Researcher: Which surface does this nanobody cover on its target, an IclR family transcriptional regulator from Actinomycetes?

Target: MTTDTAPHLTDTGEPSGGRATAGANASEKTLLVLEAALTHSRFSKVVESTGLAKATTHRILGTLLGHGFVALAADGSYLPGPKILSLAGRALERIDISAIAQPFVDDLVAKAHCTVHLGVVNGDEIVYLIRSDSDKPYRMPSRVGNAIPLHSSGIGKAVLSGYTDDSLRRFVERAGLAPRTEHTITTLDALRAEVATVRELGYAMDREENVPGLVCVAAPIRDHTRTITYGVSISTLTLEHTIDQVEAMAPMAIETADKISVALGYNA

Starting nanobody: QLQLVESGGGLVQAGGSMRLSCAASGTGTLVIVGWHRQAPGKQRELVAKIIRGTPSYDDSVKGRFTISRDNTKNTVYLQMNSLKVEDTAVYYCAAVTSSEDMSLYWGQGTQVTVSS

Computed backbone of the complex, before any changes:
């Protein structure tokens, strides 16, 4: 092994943690202490988590306190400081989901050779944010900015899989389950069963439920709050793929959704 | 605005032949044309297609069916030979255009019945 194995905690408890503490410069140590202080509330846990000396940790915490990245509660525990809250708010205002997701979407198009969509829930419908086309001689009838139903789309059902049963019932009461094809789910009980299947499998299928001859497989995207508000789909025609062939692409859709979720700050 | 109208279906004995036609009317360049079929109680399945002049077929019909296109009549054909009882279905024409607004169209279907 050519690397001087960077240590970290293992199942046996002993880290190969030289990379976490040995050789770390002052900036790296500050980042380690910051992360530990946002994770743990007690000084002893912060020291333990970083593997740094107590004096070094104390000095760095003093700097973080002085700049407002960390705060002290009345009981002496550490809290996120007001600077963290202000920076997080500004960072969130600047997030461009389309820019973050575009490289992953383009990679999926290259692997699947099918149109890929990224969509967001907006009220009771999905709005497309990205459409990336393959080199096929046709265009899907979707457009960025168009809205589609939740209950008849792959991305929509992927989003609905994150709803509580109460939220799902209320969605059906507000929006209805309009039939679009002979395959559309049109009852609450059928939608409940479909959503349960989506939760179990980790992906949703649109089996000609929105447009005859269109088939999609979609996967949910989670953000830093663990909420499903986006989805990614692989879309094609029955003139090109059987439904089973589309479902066989589910692992690629899931992998792409997971990469986008990580890029949005999701941690399992 | 494209309309597809199938014709040529009907009753035929096993081992016989039949030709289906799909007349396309309206605007738009056809970039994919094809035929699906749906037997009673079964899912609709692709039978044959042409993409940019290149035909392809489902394995169950290879060697027996031939898809073709007459550009001057804007018509798609399905020549069906050596018909089997298993070929009994409603046959649907489908086409994809390169137009900006809507690209996928279906005909209403034509019944093919193969008797033993």
């Amino acid at each position: 092994m050519t690397t001087d194995t960077a240590p970290h905690l293992t199942d046996t408890g002993e880290p190969s943690g030289g990379r976490a503490t040995a050789g770390a410069n002052a900036s790296e140590k500050t980042l380690l202490v910051l992360e530990a202080a946002l994770t743990h509330s007690r000084f002893s846990k912060v020291v333990e988590s970083t593997g740094l000396a107590k004096a070094t940790t104390h000095r760095i915490l003093g700097t973080l306190l002085g700049h407002g990245f960390v705060a002290l509660a009345a009981d002496g525990s550490y809290l996120p400081g007001p600077k963290i809250l202000s920076l997080a708010g500004r960072a969130l205002e600047r997030i461009d989901i389309s820019a973050i997701a575009q490289p992953f979407v383009d990679d999926l198009v290259a692997k699947a050779h099918c149109t890929v969509h990224l969509g967001v829930v907006n009220g009771d419908e999905i709005v497309y944010l990205i459409r990336s086309d393959s080199d096929k001689p046709y265009r899907m009838p979707s457009r960025v900015g168009n809205a589609i139903p939740l209950h008849s789309s792959g991305i929509g059902k992927a989003v609905l899989s994150g709803y509580t049963d109460d939220s799902l019932r209320r969605f059906v009461e507000r929006a209805g389950l309009a039939p679009r094809t002979e395959h559309t789910i049109t009852t609450l009980d059928a939608l409940r069963a479909e959503v349960a299947t989506v939760r179990e499998l980790g992906y949703a299928m649109d089996r000609e439920e929105n447009v005859p001859g269109l088939v999609c497989v979609a996967a949910p995207i989670r953000d830093h709050t663990r909420t499903i508000t986006y989805g990614v789909s692989i879309s094609t025609l029955t003139l090109e793929h059987t439904i089973d062939q589309v479902e066989a692409m589910a692992p690629m859709a899931i992998e792409t959704a997971d990469k986008i979720s990580v890029a949005l700050g999701y941690n399992a | 605005q494209l309309q597809l109208v199938e014709s040529g279906g009907g009753l035929v004995q096993a081992g016989g032949s039949m030709r289906l036609s799909c007349a396309a009317s309206g605007t738009g360049t056809l970039v994919i044309v094809g035929w699906h079929r749906q037997a009673p109680g079964k899912q609709r399945e692709l039978v044959a297609k042409i993409i940019r002049g290149t035909p392809s077929y489902d394995d169950s019909v290879k060697g027996r069916f031939t898809i073709s296109r007459d550009n001057t009549k804007n018509t798609v054909y399905l020549q069906m030979n050596s018909l089997k009882v298993e070929d009994t279905a409603v046959y649907y024409c489908a086409a994809v255009t390169s137009s900006e607004d809507m690209s996928l169209y279906w005909g209403q279907g034509t019944q093919v019945t193969v008797s033993s």

Modeller: Mostly loops: one carries Pro137 through Arg143, another Pro212 and Gly213, and another Thr238 through Glu240. The target's Leu239 lies against the binder's Ile32, His36, Leu46 and Ala94. Numbering runs sequentially along each chain, without an antibody scheme, and all mutations are in the binder. No experiments back these structures or binding outcomes; both are predictions.

Researcher: Would isoleucine 51 to leucine, in CDR2, likely compromise the binder's hold?

Modeller: Unlikely; the predicted hold tightens greatly, and this variant becomes the current lead. Either side chain only grazes the target's Pro137 and Glu240, so the contacts don't explain the gain.

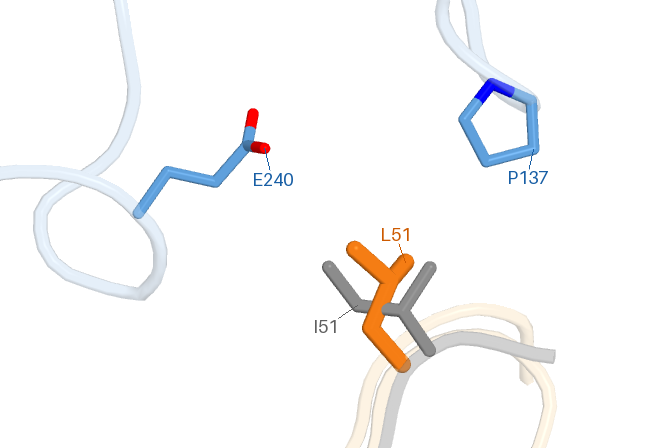
Isoleucine 51 to leucine, with the old side chain gray, the new one orange, and target Pro137 and Glu240 blue. These views use one predicted model apiece and draw its polar contacts as dashes; the description keeps to bonds found in a majority of the models.

Researcher: Would a variant adding isoleucine 32 to leucine, in CDR1, bind less well than the current lead?

Modeller: No, it is predicted to bind better, so the current lead now carries both leucines. Old and new residues alike rest against the target's Tyr138, Leu239 and Glu240. Leucine branches farther from the backbone, which may fit that surface better.

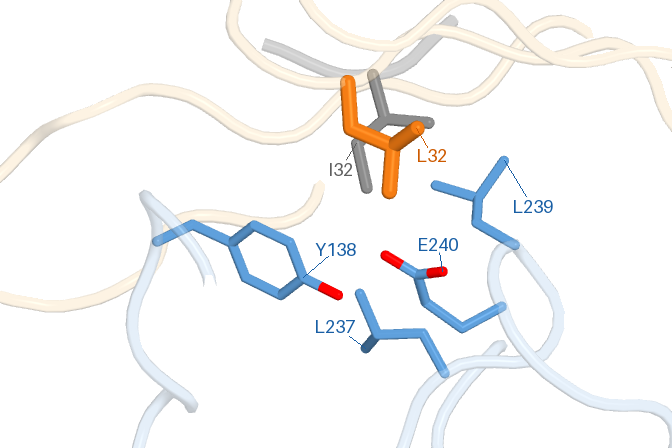
Isoleucine 32 to leucine, beside target Tyr138, Leu237, Leu239 and Glu240.

Researcher: Tell me what arginine 52 to valine, in CDR2, does to affinity.

Modeller: It lowers predicted affinity. Arginine lies against the target's Pro137, which the shorter valine scarcely reaches. That lost contact may contribute.

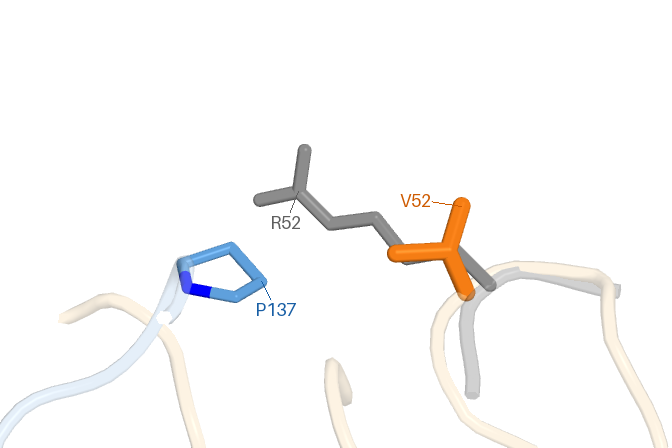
Arginine 52 to valine, near target Pro137.

Researcher: Indicate whether aspartate 101 to tyrosine, in CDR3, raises, lowers or preserves binding.

Modeller: It roughly preserves computed binding, so the current lead stands. Tyrosine gives up a salt bridge to the target's Arg143 but lies against both that residue and target Arg131. The charge pairing may be dispensable.

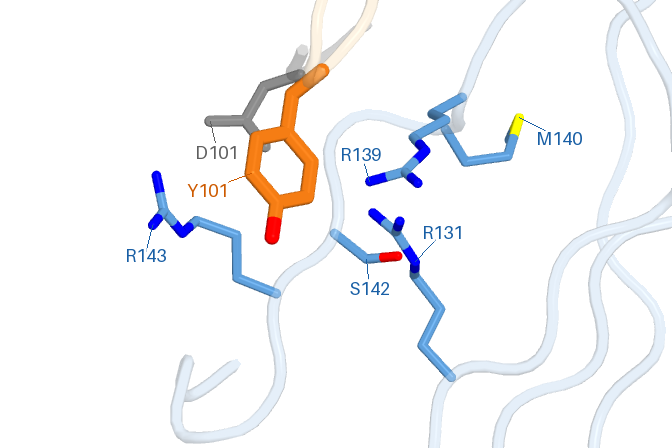
Aspartate 101 to tyrosine, with target residues including Arg131 and Arg143.

Researcher: Is glycine 34 to valine, in CDR1, likely to compromise the hold?

Modeller: Yes, the predicted hold weakens sharply. Glycine sits just within reach of the target's Leu239, while the variant cannot be placed reliably. There may be no room for a side chain here.

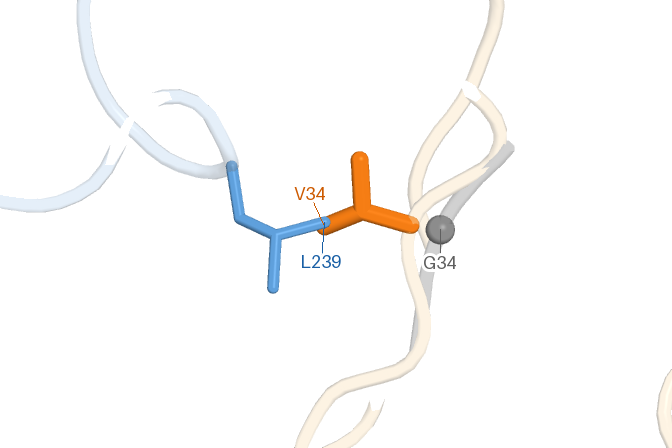
Glycine 34 to valine, overlaid on the earlier design's pose beside target Leu239.

Researcher: Would the leucine 104 to alanine variant, in CDR3, bind less well?

Modeller: Yes, far less well in the prediction. Leucine covers the target's Gly213, whereas alanine keeps no consistent contact. Glycine leaves its backbone accessible, and a large nonpolar side chain may suit that spot.

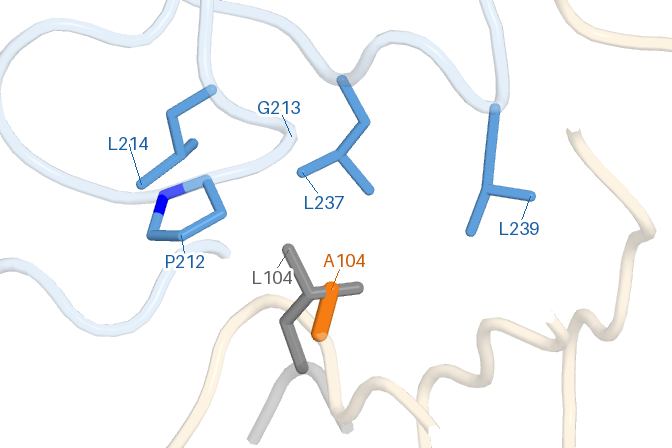
Leucine 104 to alanine, with target Pro212, Gly213, Leu214, Leu237 and Leu239.

Researcher: What does leucine 32 to asparagine do to affinity?

Modeller: Expected affinity drops steeply. Leucine meets the target's Tyr138, Leu239 and Glu240; with asparagine, no dependable binding arrangement emerges. A polar amide probably pays a price for shedding water beside the target's aromatic ring and leucine.

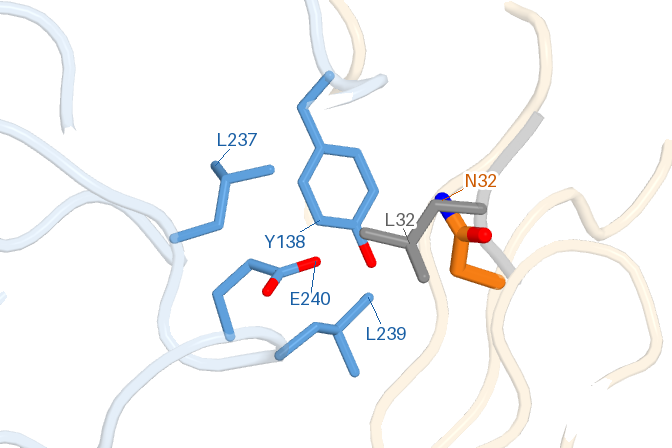
Leucine 32 to asparagine, beside target Tyr138, Leu237, Leu239 and Glu240.

Researcher: Does valine 33 to alanine, in CDR1, raise, lower or preserve binding?

Modeller: It leaves modelled binding about level and isn't carried forward. Both residues only skim the target's Leu239, so trimming probably sacrifices little. The binder's Leu51 also settles against target Pro137, without evident benefit.

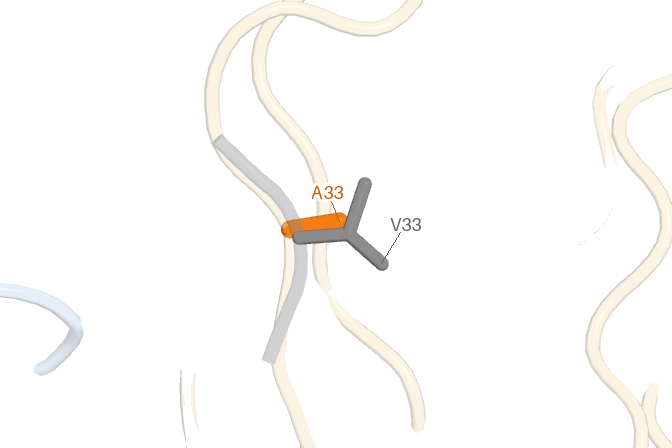
Valine 33 to alanine, with no target residue close enough to draw.

Researcher: Would glutamate 100 to asparagine, in CDR3, loosen the hold?

Modeller: Unlikely; the predicted hold stays much the same, and the current lead remains. Either residue merely brushes the target's Arg139, suggesting that the negative charge contributes little.

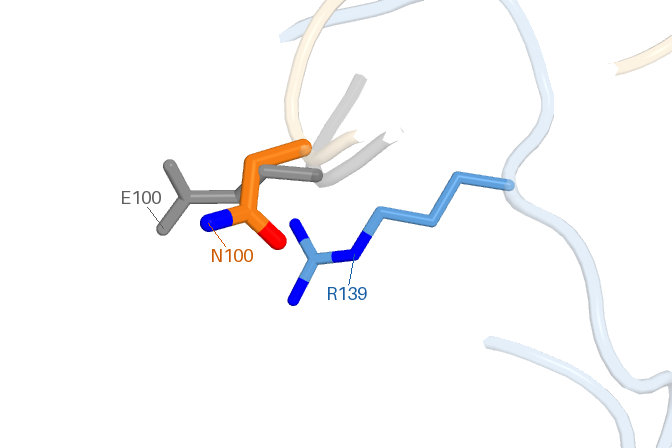
Glutamate 100 to asparagine, near target Arg139.

Researcher: Would the arginine 52 to leucine variant bind less well than the current lead?

Modeller: Yes, it is expected to bind less well. Leucine keeps the contact with the target's Pro137, and the binder's Leu51 gains one there too. Those contacts don't account for the decline, so reaching the proline seems insufficient.

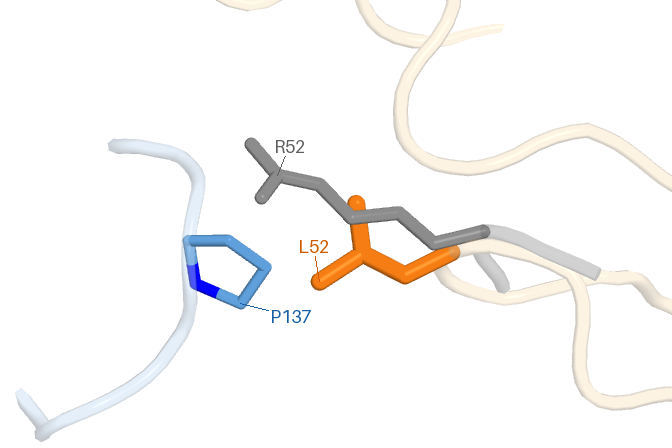
Arginine 52 to leucine, near target Pro137.

Researcher: Tell me how leucine 32 to arginine affects affinity.

Modeller: It greatly lowers computed affinity. Leucine's fit against the target's Tyr138, Leu239 and Glu240 gives way to an uncertain placement of the binder. Despite the nearby glutamate, a long, charged side chain probably suits this largely nonpolar spot poorly.

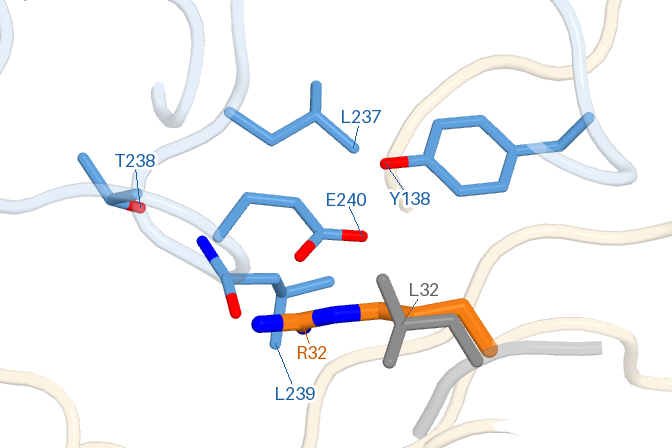
Leucine 32 to arginine, overlaid on the earlier design's pose with target Tyr138 and Leu237 through Glu240.

Researcher: Say whether glycine 34 to alanine raises, lowers or preserves binding.

Modeller: It lowers predicted binding drastically. Glycine lightly touches the target's Leu239, but alanine, like valine, yields no trustworthy complex. Even a methyl group may crowd the site, or the backbone may need glycine's flexibility.

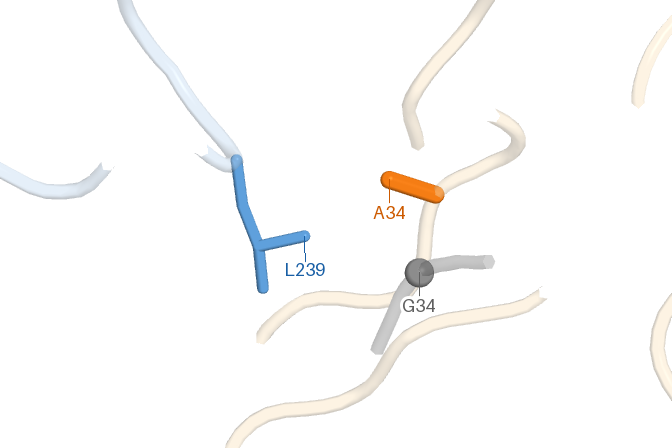
Glycine 34 to alanine, beside target Leu239.

Researcher: Would methionine 102 to tyrosine, in CDR3, likely compromise the hold?

Modeller: Unlikely; the modelled hold is about the same, and the mutation isn't kept. Methionine runs along the target's Arg139, Met140 and Pro141, while tyrosine retains only Arg139. The wider contact appears not to be essential.

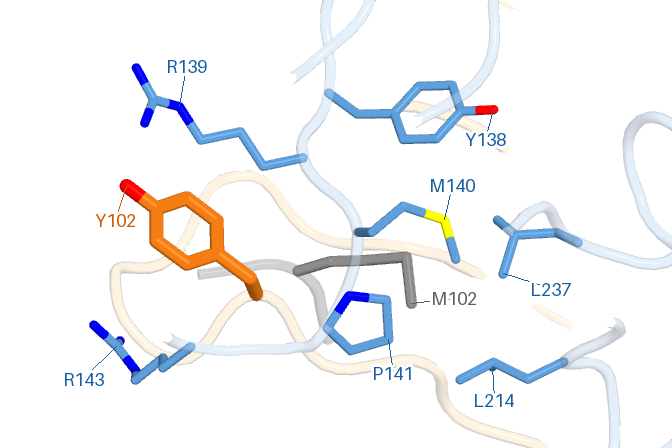
Methionine 102 to tyrosine, with target residues including Arg139, Met140 and Pro141.

Researcher: Would the leucine 104 to glutamine variant bind less well?

Modeller: Yes, predicted binding is far weaker. Glutamine leaves the target's Gly213 for its Leu237 and Leu239 and hydrogen-bonds to its Thr238. Meanwhile, the binder's Lys49 loses its salt bridge to target Glu240. The new contacts apparently cannot make up for that bridge and leucine's nonpolar fit.

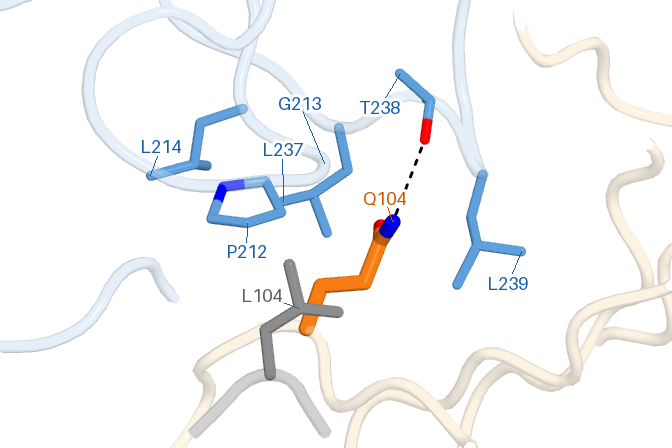
Leucine 104 to glutamine, with target residues including Gly213, Leu237, Thr238 and Leu239.

Researcher: What does arginine 52 to tyrosine do to affinity?

Modeller: It lowers expected affinity. Tyrosine still meets the target's Pro137, but the binder's Val31 loses contact with that proline. Since valine and leucine also fall short, arginine's charge or flexible reach may matter, though no salt bridge appears.

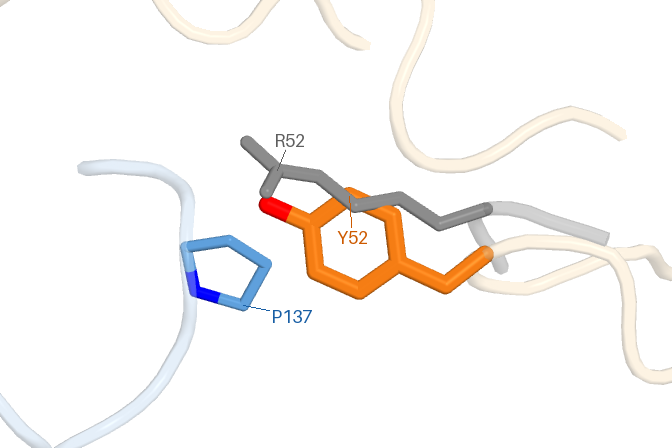
Arginine 52 to tyrosine, near target Pro137.

Researcher: Indicate whether aspartate 101 to glutamine raises, lowers or preserves binding.

Modeller: It approximately preserves predicted binding, leaving the current lead in place. Glutamine loses the salt bridge to the target's Arg143 and forms no lasting contact instead. As with tyrosine, this suggests that the bridge adds little, perhaps because water competes for both charges.

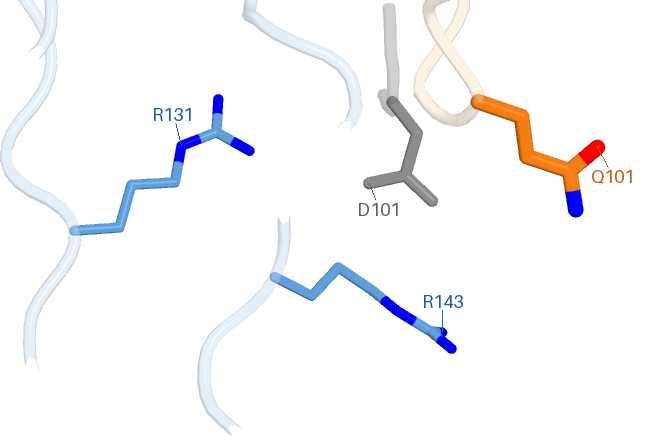
Aspartate 101 to glutamine, with target Arg131 and Arg143.

Researcher: Which design ranks best overall?

Modeller: The one combining isoleucine 51 to leucine with isoleucine 32 to leucine. It is predicted to bind far better than the start, and its interface is modelled with confidence.

Its sequence: QLQLVESGGGLVQAGGSMRLSCAASGTGTLVLVGWHRQAPGKQRELVAKILRGTPSYDDSVKGRFTISRDNTKNTVYLQMNSLKVEDTAVYYCAAVTSSEDMSLYWGQGTQVTVSS

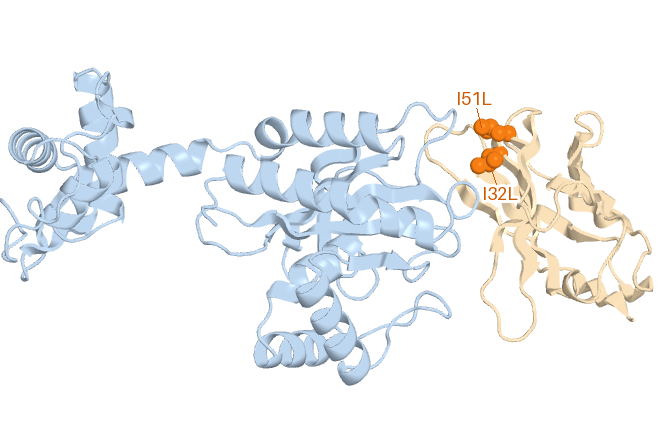
The whole final complex, with the target pale blue, the binder pale orange, and the binder's changed side chains, Leu32 and Leu51, as orange spheres.

Researcher: What does this target want from a binder?

Modeller: The predictions favor closely fitted nonpolar side chains against its loops: the binder's Leu32 on target Tyr138 and Leu239, and the binder's Leu104 on target Gly213. In the binder they also favor glycine at 34, leucine over isoleucine at 51, and arginine at 52, although contacts don't explain the last two well.

Other contacts come from binder positions that no variant tests. His36 hydrogen-bonds to target Thr238, Trp106 to the backbone of target Pro212, and Lys49 to the backbone of target Leu239 while pairing with target Glu240. Leu46 and Ala94 help enclose that target leucine.

Binder positions 33, 100, 101 and 102 tolerate the substitutions tried without clear gain, even where a salt bridge disappears. The predictions argue against polar or charged residues at 32, any side chain at 34, small or polar residues at 104, and hydrophobic or aromatic replacements for Arg52.